Q: The target is an ArsR family transcriptional regulator from Archaea, with this sequence: MINSIIDILIQNKGEILDKRLEELLKKSFPYINPLILEEFFMKLESLGVIHVFRVSKNKKMIVLNKRNNVIKGRIETELP

The starting binder is a nanobody, numbered sequentially along its chain: QVQLVETGGGLVQPGGSLRLSCAASGFTFSDAIMGWARQVPGKGLEWVSYIFPGGSTVYQDSVKGRFTISRDNAKSTVYLQMNSLKPEDTAVYYCATNTNGYYGSPGMDSWGQGTQVTVSS

The predicted pose of the binder on its target:
């Protein structure tokens, strides 16, 4: 799950709306729901991997922290 | 330190257009979430639009289809094109950024001085 979230973020220029991310994850993880996804968001944010920017009550932008050392390693390894 | 300077406000008739600019300095602009908020007379501060480092944009429902946010990373400048202006758009418009968003509270933490937009016949 975590690697799939990071992969989707990288493919989407490091940012994606929460509902769009859920739609994409359901293709590989059909039992995902908003509660499970929120738990992953809290974990990833506490690790400094993402930032959850709250646009409104029902809309969040999930933003990849490109300055995180793990994320930097992924980006540098994926480019020559 | 962080500086945000808004320009482009003024008086315009209903149905008119204005383009706001916000020149930014003191932080890595290309990594920042940029946005516009407005202080409407008799109401609180409300968000208008955000633009994210990857180019994604979001808009408050009341301005969607009429306002367009954009950024020019080479000039460290964010813009708000406001079309089909209505009297209810009258407000002080503030440029804002989140310089601590990756490690801090959600929302905006640095603000400009504001620019007045007045839509009146």
């Amino acid at each position: 799950m975590i690697n799939s979230i990071i992969d989707i973020l990288i493919q989407n220029k490091g940012e994606i709306l929460d509902k769009r991310l859920e739609e994409l994850l359901k293709k590989s993880f059909p039992y995902i729901n908003p509660l499970i996804l929120e738990e992953f968001f809290m974990k990833l944010e506490s690790l400094g991997v993402i930032h959850v920017f709250r646009v409104s009550k029902n809309k969040k932008m999930i933003v990849l922290n490109k300055r995180n050392n793990v994320i930097k390693g992924r980006i540098e390894t994926e480019l020559p | 330190q962080v500086q945000l300077v808004e320009t482009g406000g003024g008086l315009v008739q209903p149905g008119g257009s204005l383009r706001l600019s916000c020149a930014a300095s003191g932080f890595t602009f290309s990594d920042a979430i940029m946005g516009w908020a407005r202080q409407v007379p008799g109401k609180g501060l409300e968000w208008v639009s955000y633009i994210f480092p990857g180019g994604s944009t979001v808009y408050q429902d009341s301005v969607k289809g009429r306002f367009t946010i954009s950024r020019d990373n080479a000039k460290s400048t964010v813009y708000l094109q406001m079309n089909s202006l209505k009297p209810e758009d009258t407000a002080v418009y503030y440029c804002a950024t989140n310089t601590n968003g990756y490690y801090g509270s959600p929302g905006m933490d640095s603000w400009g001085q504001g620019t007045q937009v007045t839509v009146s016949s």

A: All structures and binding changes here are a model's predictions rather than measurements.

Q: What does P53I+V58I, in the binder's CDR2, do?

A: It underperforms the starting design in silico. Isoleucine 53 only grazes target E15, as proline did, and isoleucine 58 rests on target V55, as valine did. These contacts don't explain the decline, and the starting design remains the current lead.

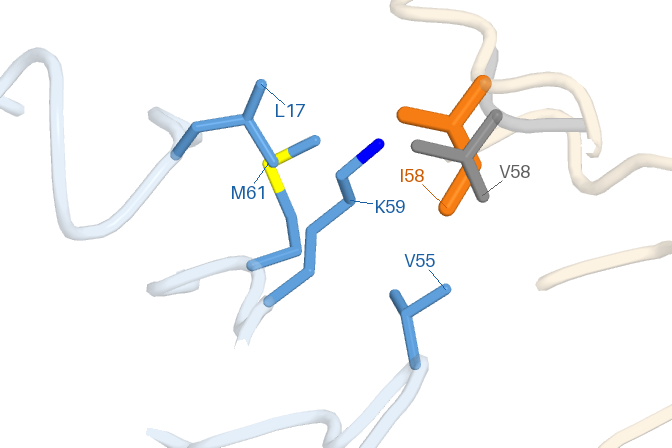
V58I near target L17, V55, K59 and M61, with the old side chain gray, the new one orange and target residues blue. These views use one predicted model apiece and draw its polar contacts as dashes; the description keeps to bonds found in a majority of the models.

Q: What about N98D in CDR3?

A: Predicted affinity increases. Asparagine hardly reached target F53, whereas aspartate packs against it and hydrogen-bonds to target H51. Binder M108 also settles against F53. A carboxylate is a good acceptor for a histidine's ring NH, which may account for the gain. N98D is carried forward.

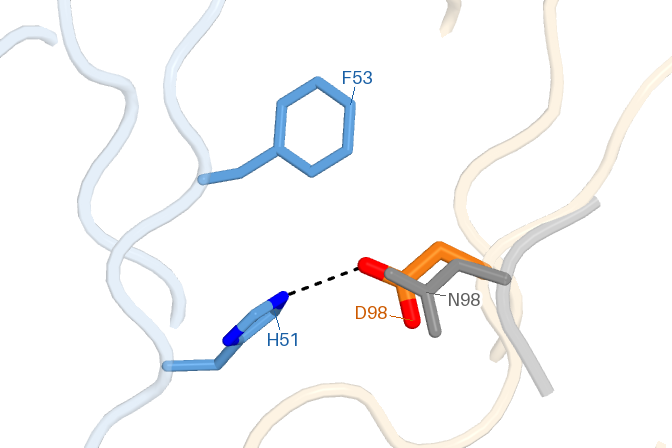
N98D with target H51 and F53.

Q: How does G55T+S56T fare in CDR2?

A: The pair is computed to be unfavorable. Both positions keep their backbone hydrogen bonds to target E15, and threonine 56 preserves serine's side-chain bond and packing there while also reaching target M61. Branched residues may strain this part of the loop, but the contacts show no cause.

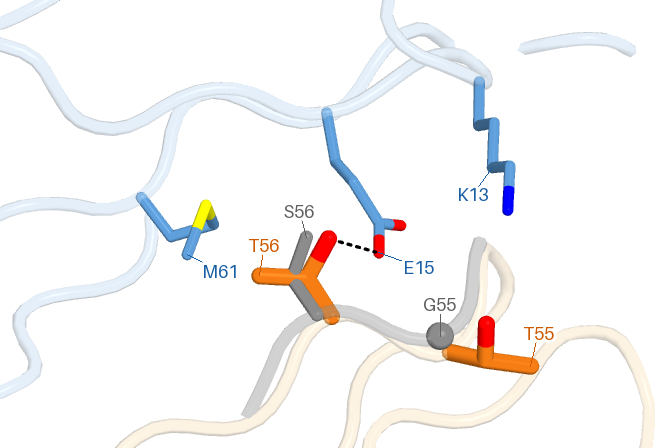
G55T+S56T beside target K13, E15 and M61.

Q: And T28N, in CDR1?

A: Predicted affinity is essentially unchanged. Threonine and asparagine both just brush target R67, so this peripheral position seems indifferent to the exchange. The current lead keeps threonine.

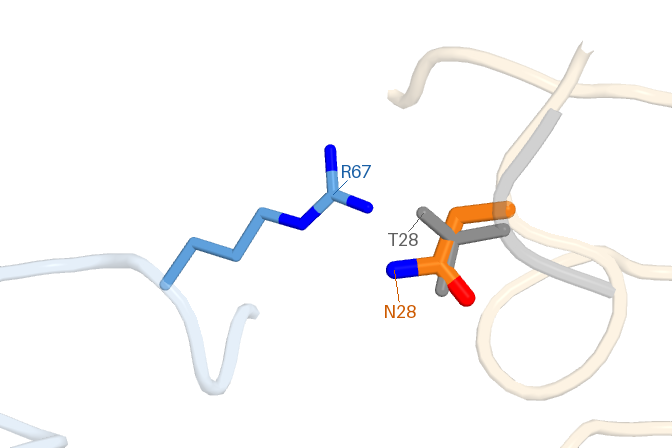
T28N next to target R67.

Q: What happens with D98S in CDR3?

A: It performs on a par with the current lead in silico. Serine retains the hydrogen bond to target H51 and the packing on F53, suggesting that a small polar group suffices without a charge. Elsewhere, binder D31, F52 and P53 gain packing while W47 and Y102 lose some. Aspartate stays.

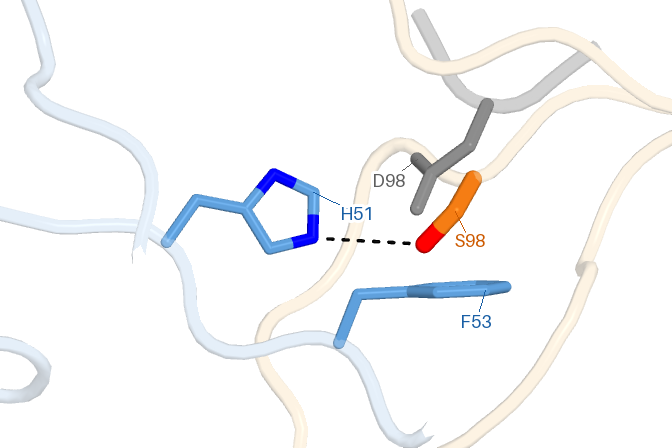
D98S alongside target H51 and F53.

Q: What comes of F52L+V58I in CDR2?

A: Predicted affinity decreases sharply, and the model cannot place the binder reliably. Binder F52 lay against target F53, M61 and V63, a hydrophobic patch that leucine may cover less well than a flat ring. However, V58I has not been tested alone, so it may share responsibility.

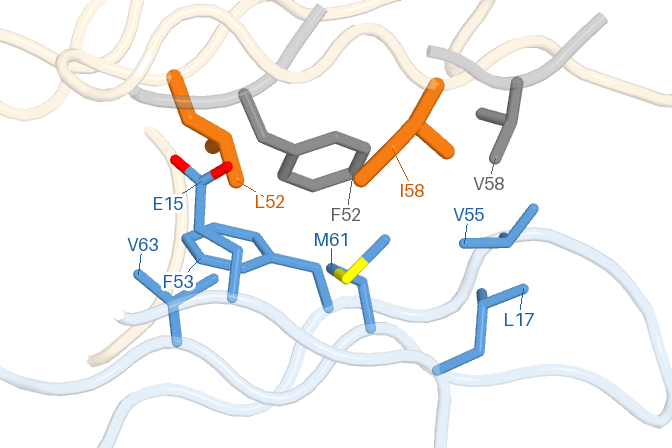
F52L+V58I with target E15, L17, F53, V55, M61 and V63.

Q: How about T28S+N100F, spanning CDR1 and CDR3?

A: It underperforms by a wide margin in silico. Serine 28 comes closer to target R67, and phenylalanine 100 skims target H51, where asparagine had no lasting contact. The binder shifts: its Y103 backbone bonds to target E45, but W47 and Y50 leave target V55, and Y102 leaves N65. That lost packing plausibly outweighs the gains.

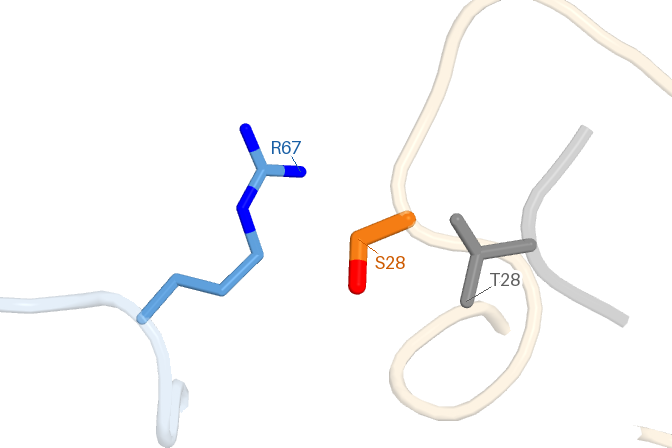
T28S near target R67.

Q: What does Y102Q do in CDR3?

A: The substitution is computed to be about neutral. Tyrosine lay against target G48, H51 and N65, while glutamine makes no consistent contact. Those contacts apparently contribute little in this design. The current lead keeps tyrosine.

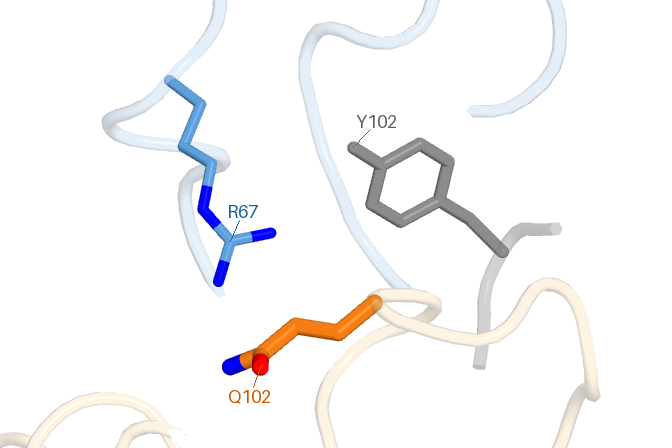
Y102Q and target R67, with the old binder laid onto the new pose.

Q: And T28N+G54E, in CDR1 and CDR2?

A: Predicted affinity decreases steeply, with no dependable binding pose. T28N alone was neutral, which points to G54E. The glycine's backbone hydrogen-bonded to target E15, and glutamate would bring both bulk and a like charge close to that residue.

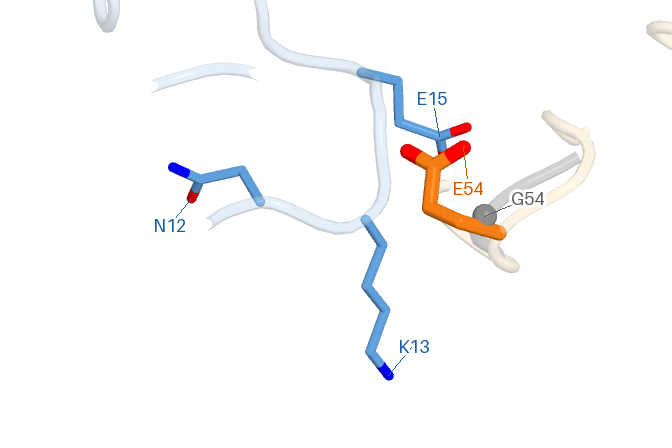
G54E near target N12, K13 and E15, with the variant laid onto the earlier design's pose.

Q: What follows from Y50F+D98K, in CDR2 and CDR3?

A: The combination is computed to be strongly unfavorable. Phenylalanine 50 stays on target F53 but loses tyrosine's contact with V55. Lysine 98 also stays on F53 but gives up the hydrogen bond to target H51, perhaps being too long to make it. Binder Y102 leaves target N65 too, and the costs can't be separated.

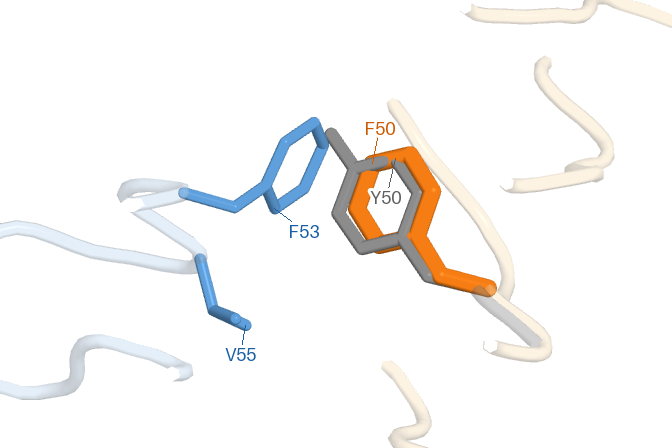
Y50F with target F53 and V55.

Q: How does D31Q+G54R, in CDR1 and CDR2, compare?

A: It underperforms badly in silico, and its placement is uncertain. Glutamine lacks the charge for binder D31's salt bridge with target R67. Arginine replaces the glycine whose backbone bonded to target E15. Since pairs carrying either charge at 54 fare poorly, room or backbone shape may matter more than charge there.

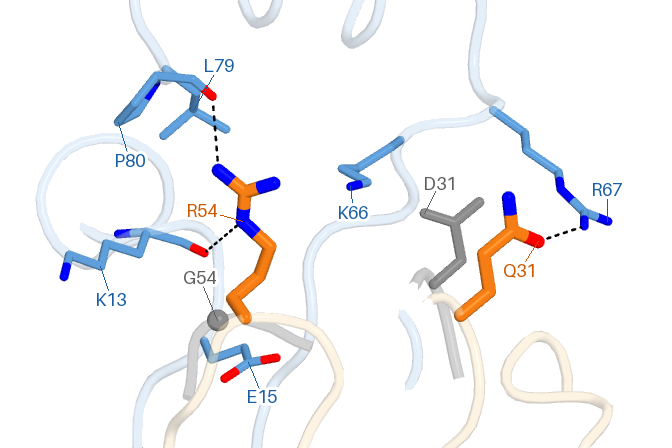
D31Q+G54R with target K13, E15, K66, R67, L79 and P80.

Q: What about F52K+G101F, in CDR2 and CDR3?

A: Predicted affinity decreases greatly, and no trustworthy pose emerges. Lysine puts a charge where the binder's ring covered target F53, M61 and V63, while phenylalanine adds bulk where glycine only approached target H51. Either could disrupt the fit.

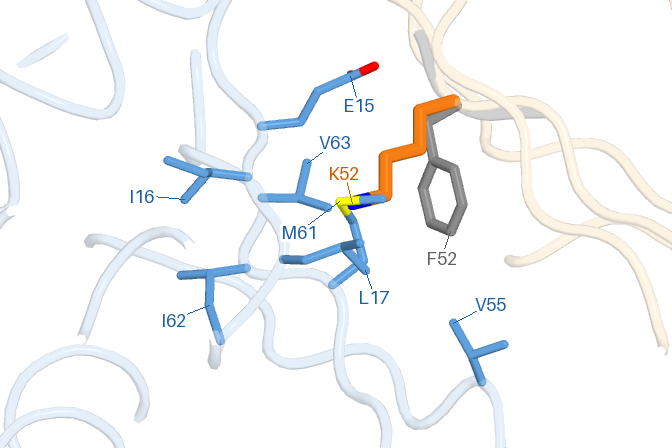
F52K near target E15, L17, V55, M61 and V63, with the variant laid onto the earlier design's pose.

Q: What does G101A+G104K do in CDR3?

A: It outperforms the current lead in silico. Alanine 101 makes a backbone hydrogen bond to target H51, and lysine 104 packs against target E45, where glycine had no regular partner. Binder Y102 gains target V63 and K66, and F52 gains E15, although D98 loses its bond to H51 and its packing on F53. Replacing the glycines may steady the loop, and lysine complements E45's charge. Both substitutions are carried forward, with the credit undivided.

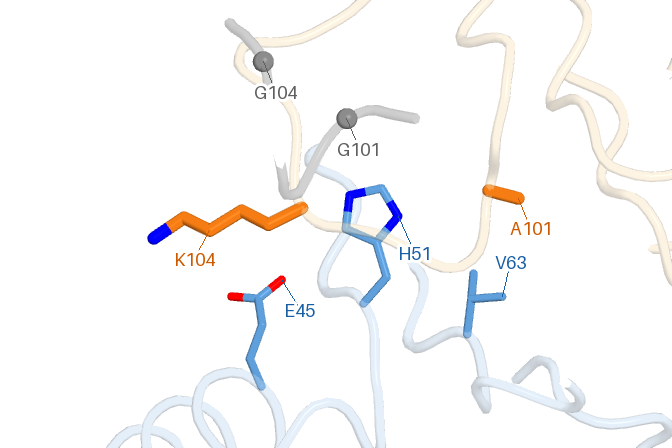
G101A+G104K with target E45, H51 and V63, the old binder laid onto the new pose.

Q: And D31Y+P53Y, in CDR1 and CDR2?

A: This is computed to be highly unfavorable. Tyrosine 31 lies against target K66 and R67 but forfeits the salt bridge. Tyrosine 53, where proline just skirted target E15, packs on V63 and K66 and hydrogen-bonds to the L64 backbone. Meanwhile binder A101 loses its bond to H51, and Y102 loses V63 and K66, so the new rings seem to displace more useful interactions.

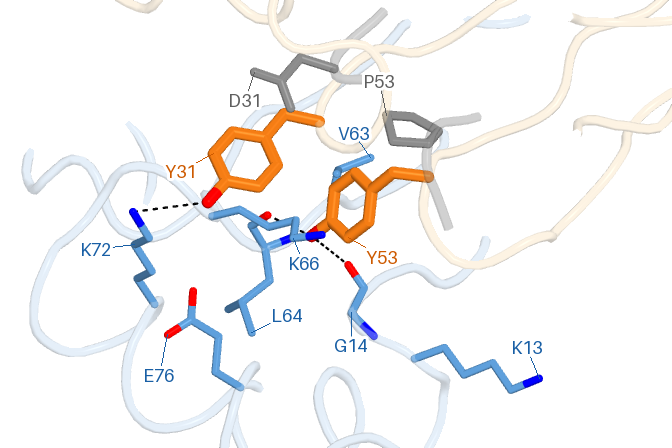
D31Y+P53Y among target K13, G14, V63, L64, K66, K72 and E76.

Q: How does D98V fare in CDR3?

A: Predicted affinity decreases. Aspartate now sits only loosely by target H51 and F53. Valine packs against F53, but the backbone bond from binder A101 to H51 disappears. A small polar residue at 98 may help arrange the loop even without gripping the target.

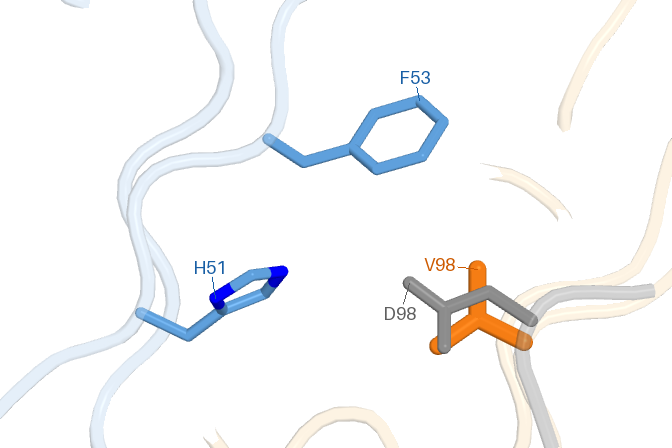
D98V beside target H51 and F53.

Q: What happens with G54D+S105G, in CDR2 and CDR3?

A: It underperforms severely in silico, leaving the pose unresolved. Serine 105 scarcely met target H51, whereas glycine 54 bonded to target E15 through its backbone. Crowding at 54 would fit the glutamate and arginine results, though a glycine at 105 could also loosen CDR3.

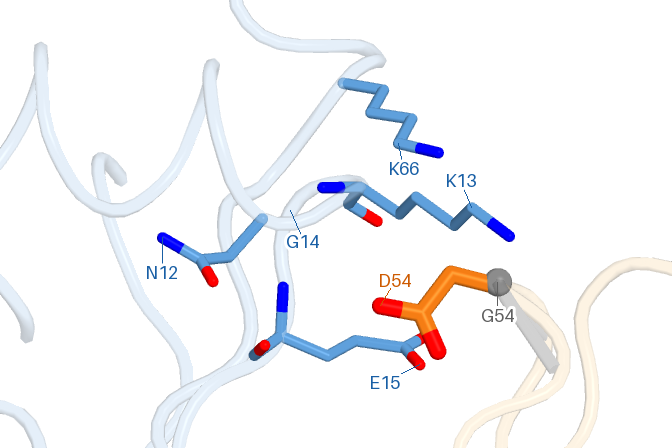
G54D near target N12, K13, G14, E15 and K66, with the variant laid onto the earlier design's pose.

Q: What about A32S+Y103M, in CDR1 and CDR3?

A: The pair is computed to be favorable, and both substitutions join the current lead. Neither alanine nor serine at 32 holds a contact with the target. Methionine 103 keeps tyrosine's hydrogen bond to target H51, which comes from the backbone and needs no ring. The contacts leave the gain unexplained.

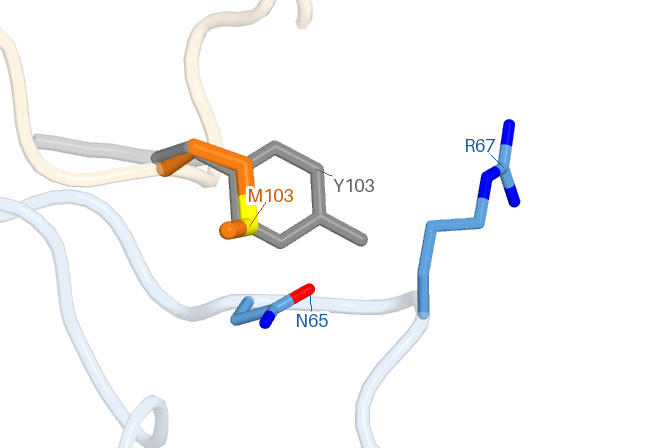
Y103M near target N65 and R67.

Q: And I33V+S105D, in CDR1 and CDR3?

A: Predicted affinity decreases. The shorter valine still packs on target F53, and aspartate 105 stays as marginal to target H51 as serine was. Yet binder A101 loses its bond to H51 and framework W47 loses target S56, so either substitution may disturb the fit indirectly.

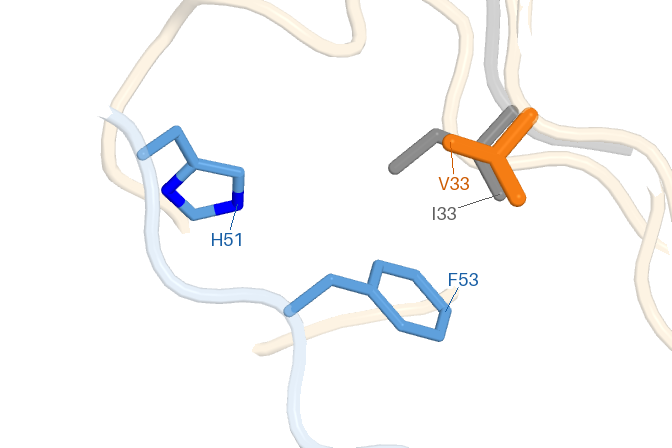
I33V with target H51 and F53.

Q: What does F52A+Y102R, in CDR2 and CDR3, do?

A: It underperforms markedly in silico and has no convincing pose. Alanine removes the ring that spanned target E15, F53, M61 and V63. Arginine replaces a tyrosine lying along target V63, N65, K66 and R67, bringing positive charge to a basic stretch. Both are plausible liabilities.

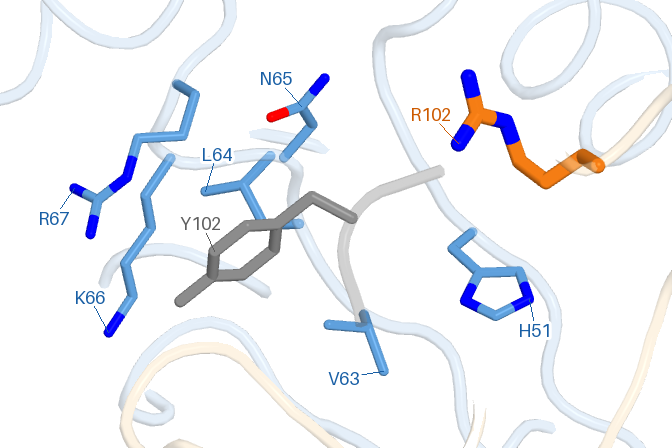
F52A+Y102R's arginine site near target H51, V63, L64, N65, K66 and R67, with the variant laid onto the earlier design's pose.

Q: Which design is best overall?

A: The one carrying A32S+N98D+G101A+Y103M+G104K. It far outperforms the start in silico and has a confidently predicted interface. Its sequence is: QVQLVETGGGLVQPGGSLRLSCAASGFTFSDSIMGWARQVPGKGLEWVSYIFPGGSTVYQDSVKGRFTISRDNAKSTVYLQMNSLKPEDTAVYYCATDTNAYMKSPGMDSWGQGTQVTVSS

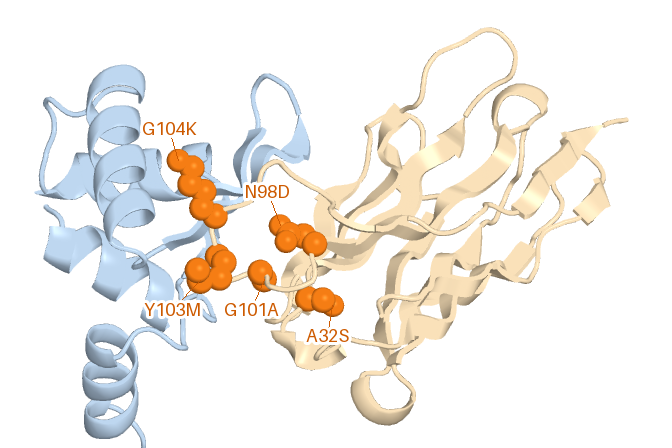
The final complex, with the target pale blue, the binder pale orange and side chains that differ from the start as orange spheres.

Q: What does this target want from a binder?

A: The predictions favor hydrophobic and aromatic cover for the target's strand residues F53, V55, M61 and V63, supplied by binder I33, W47, Y50, F52, V58 and M108. Around that patch they favor polar anchors: an acid at binder 31 for target R67, and glycine 54 with serine 56 for target E15.

In CDR3, they favor a small polar residue at 98, backbone bonds from A101 and M103 to target H51, and lysine 104 beside target E45. Y102 lies along target V63, N65, K66 and R67, though glutamine was tolerated in an earlier design.

The changes to avoid are replacing binder F52 or G54, removing the charge at 31, and putting lysine or valine at 98. Apart from valine 98, these warnings rest on paired substitutions. Extra packing is not enough on its own: the designs that added some while losing a hydrogen bond to target H51, with nothing replacing it, all had lower predicted affinity.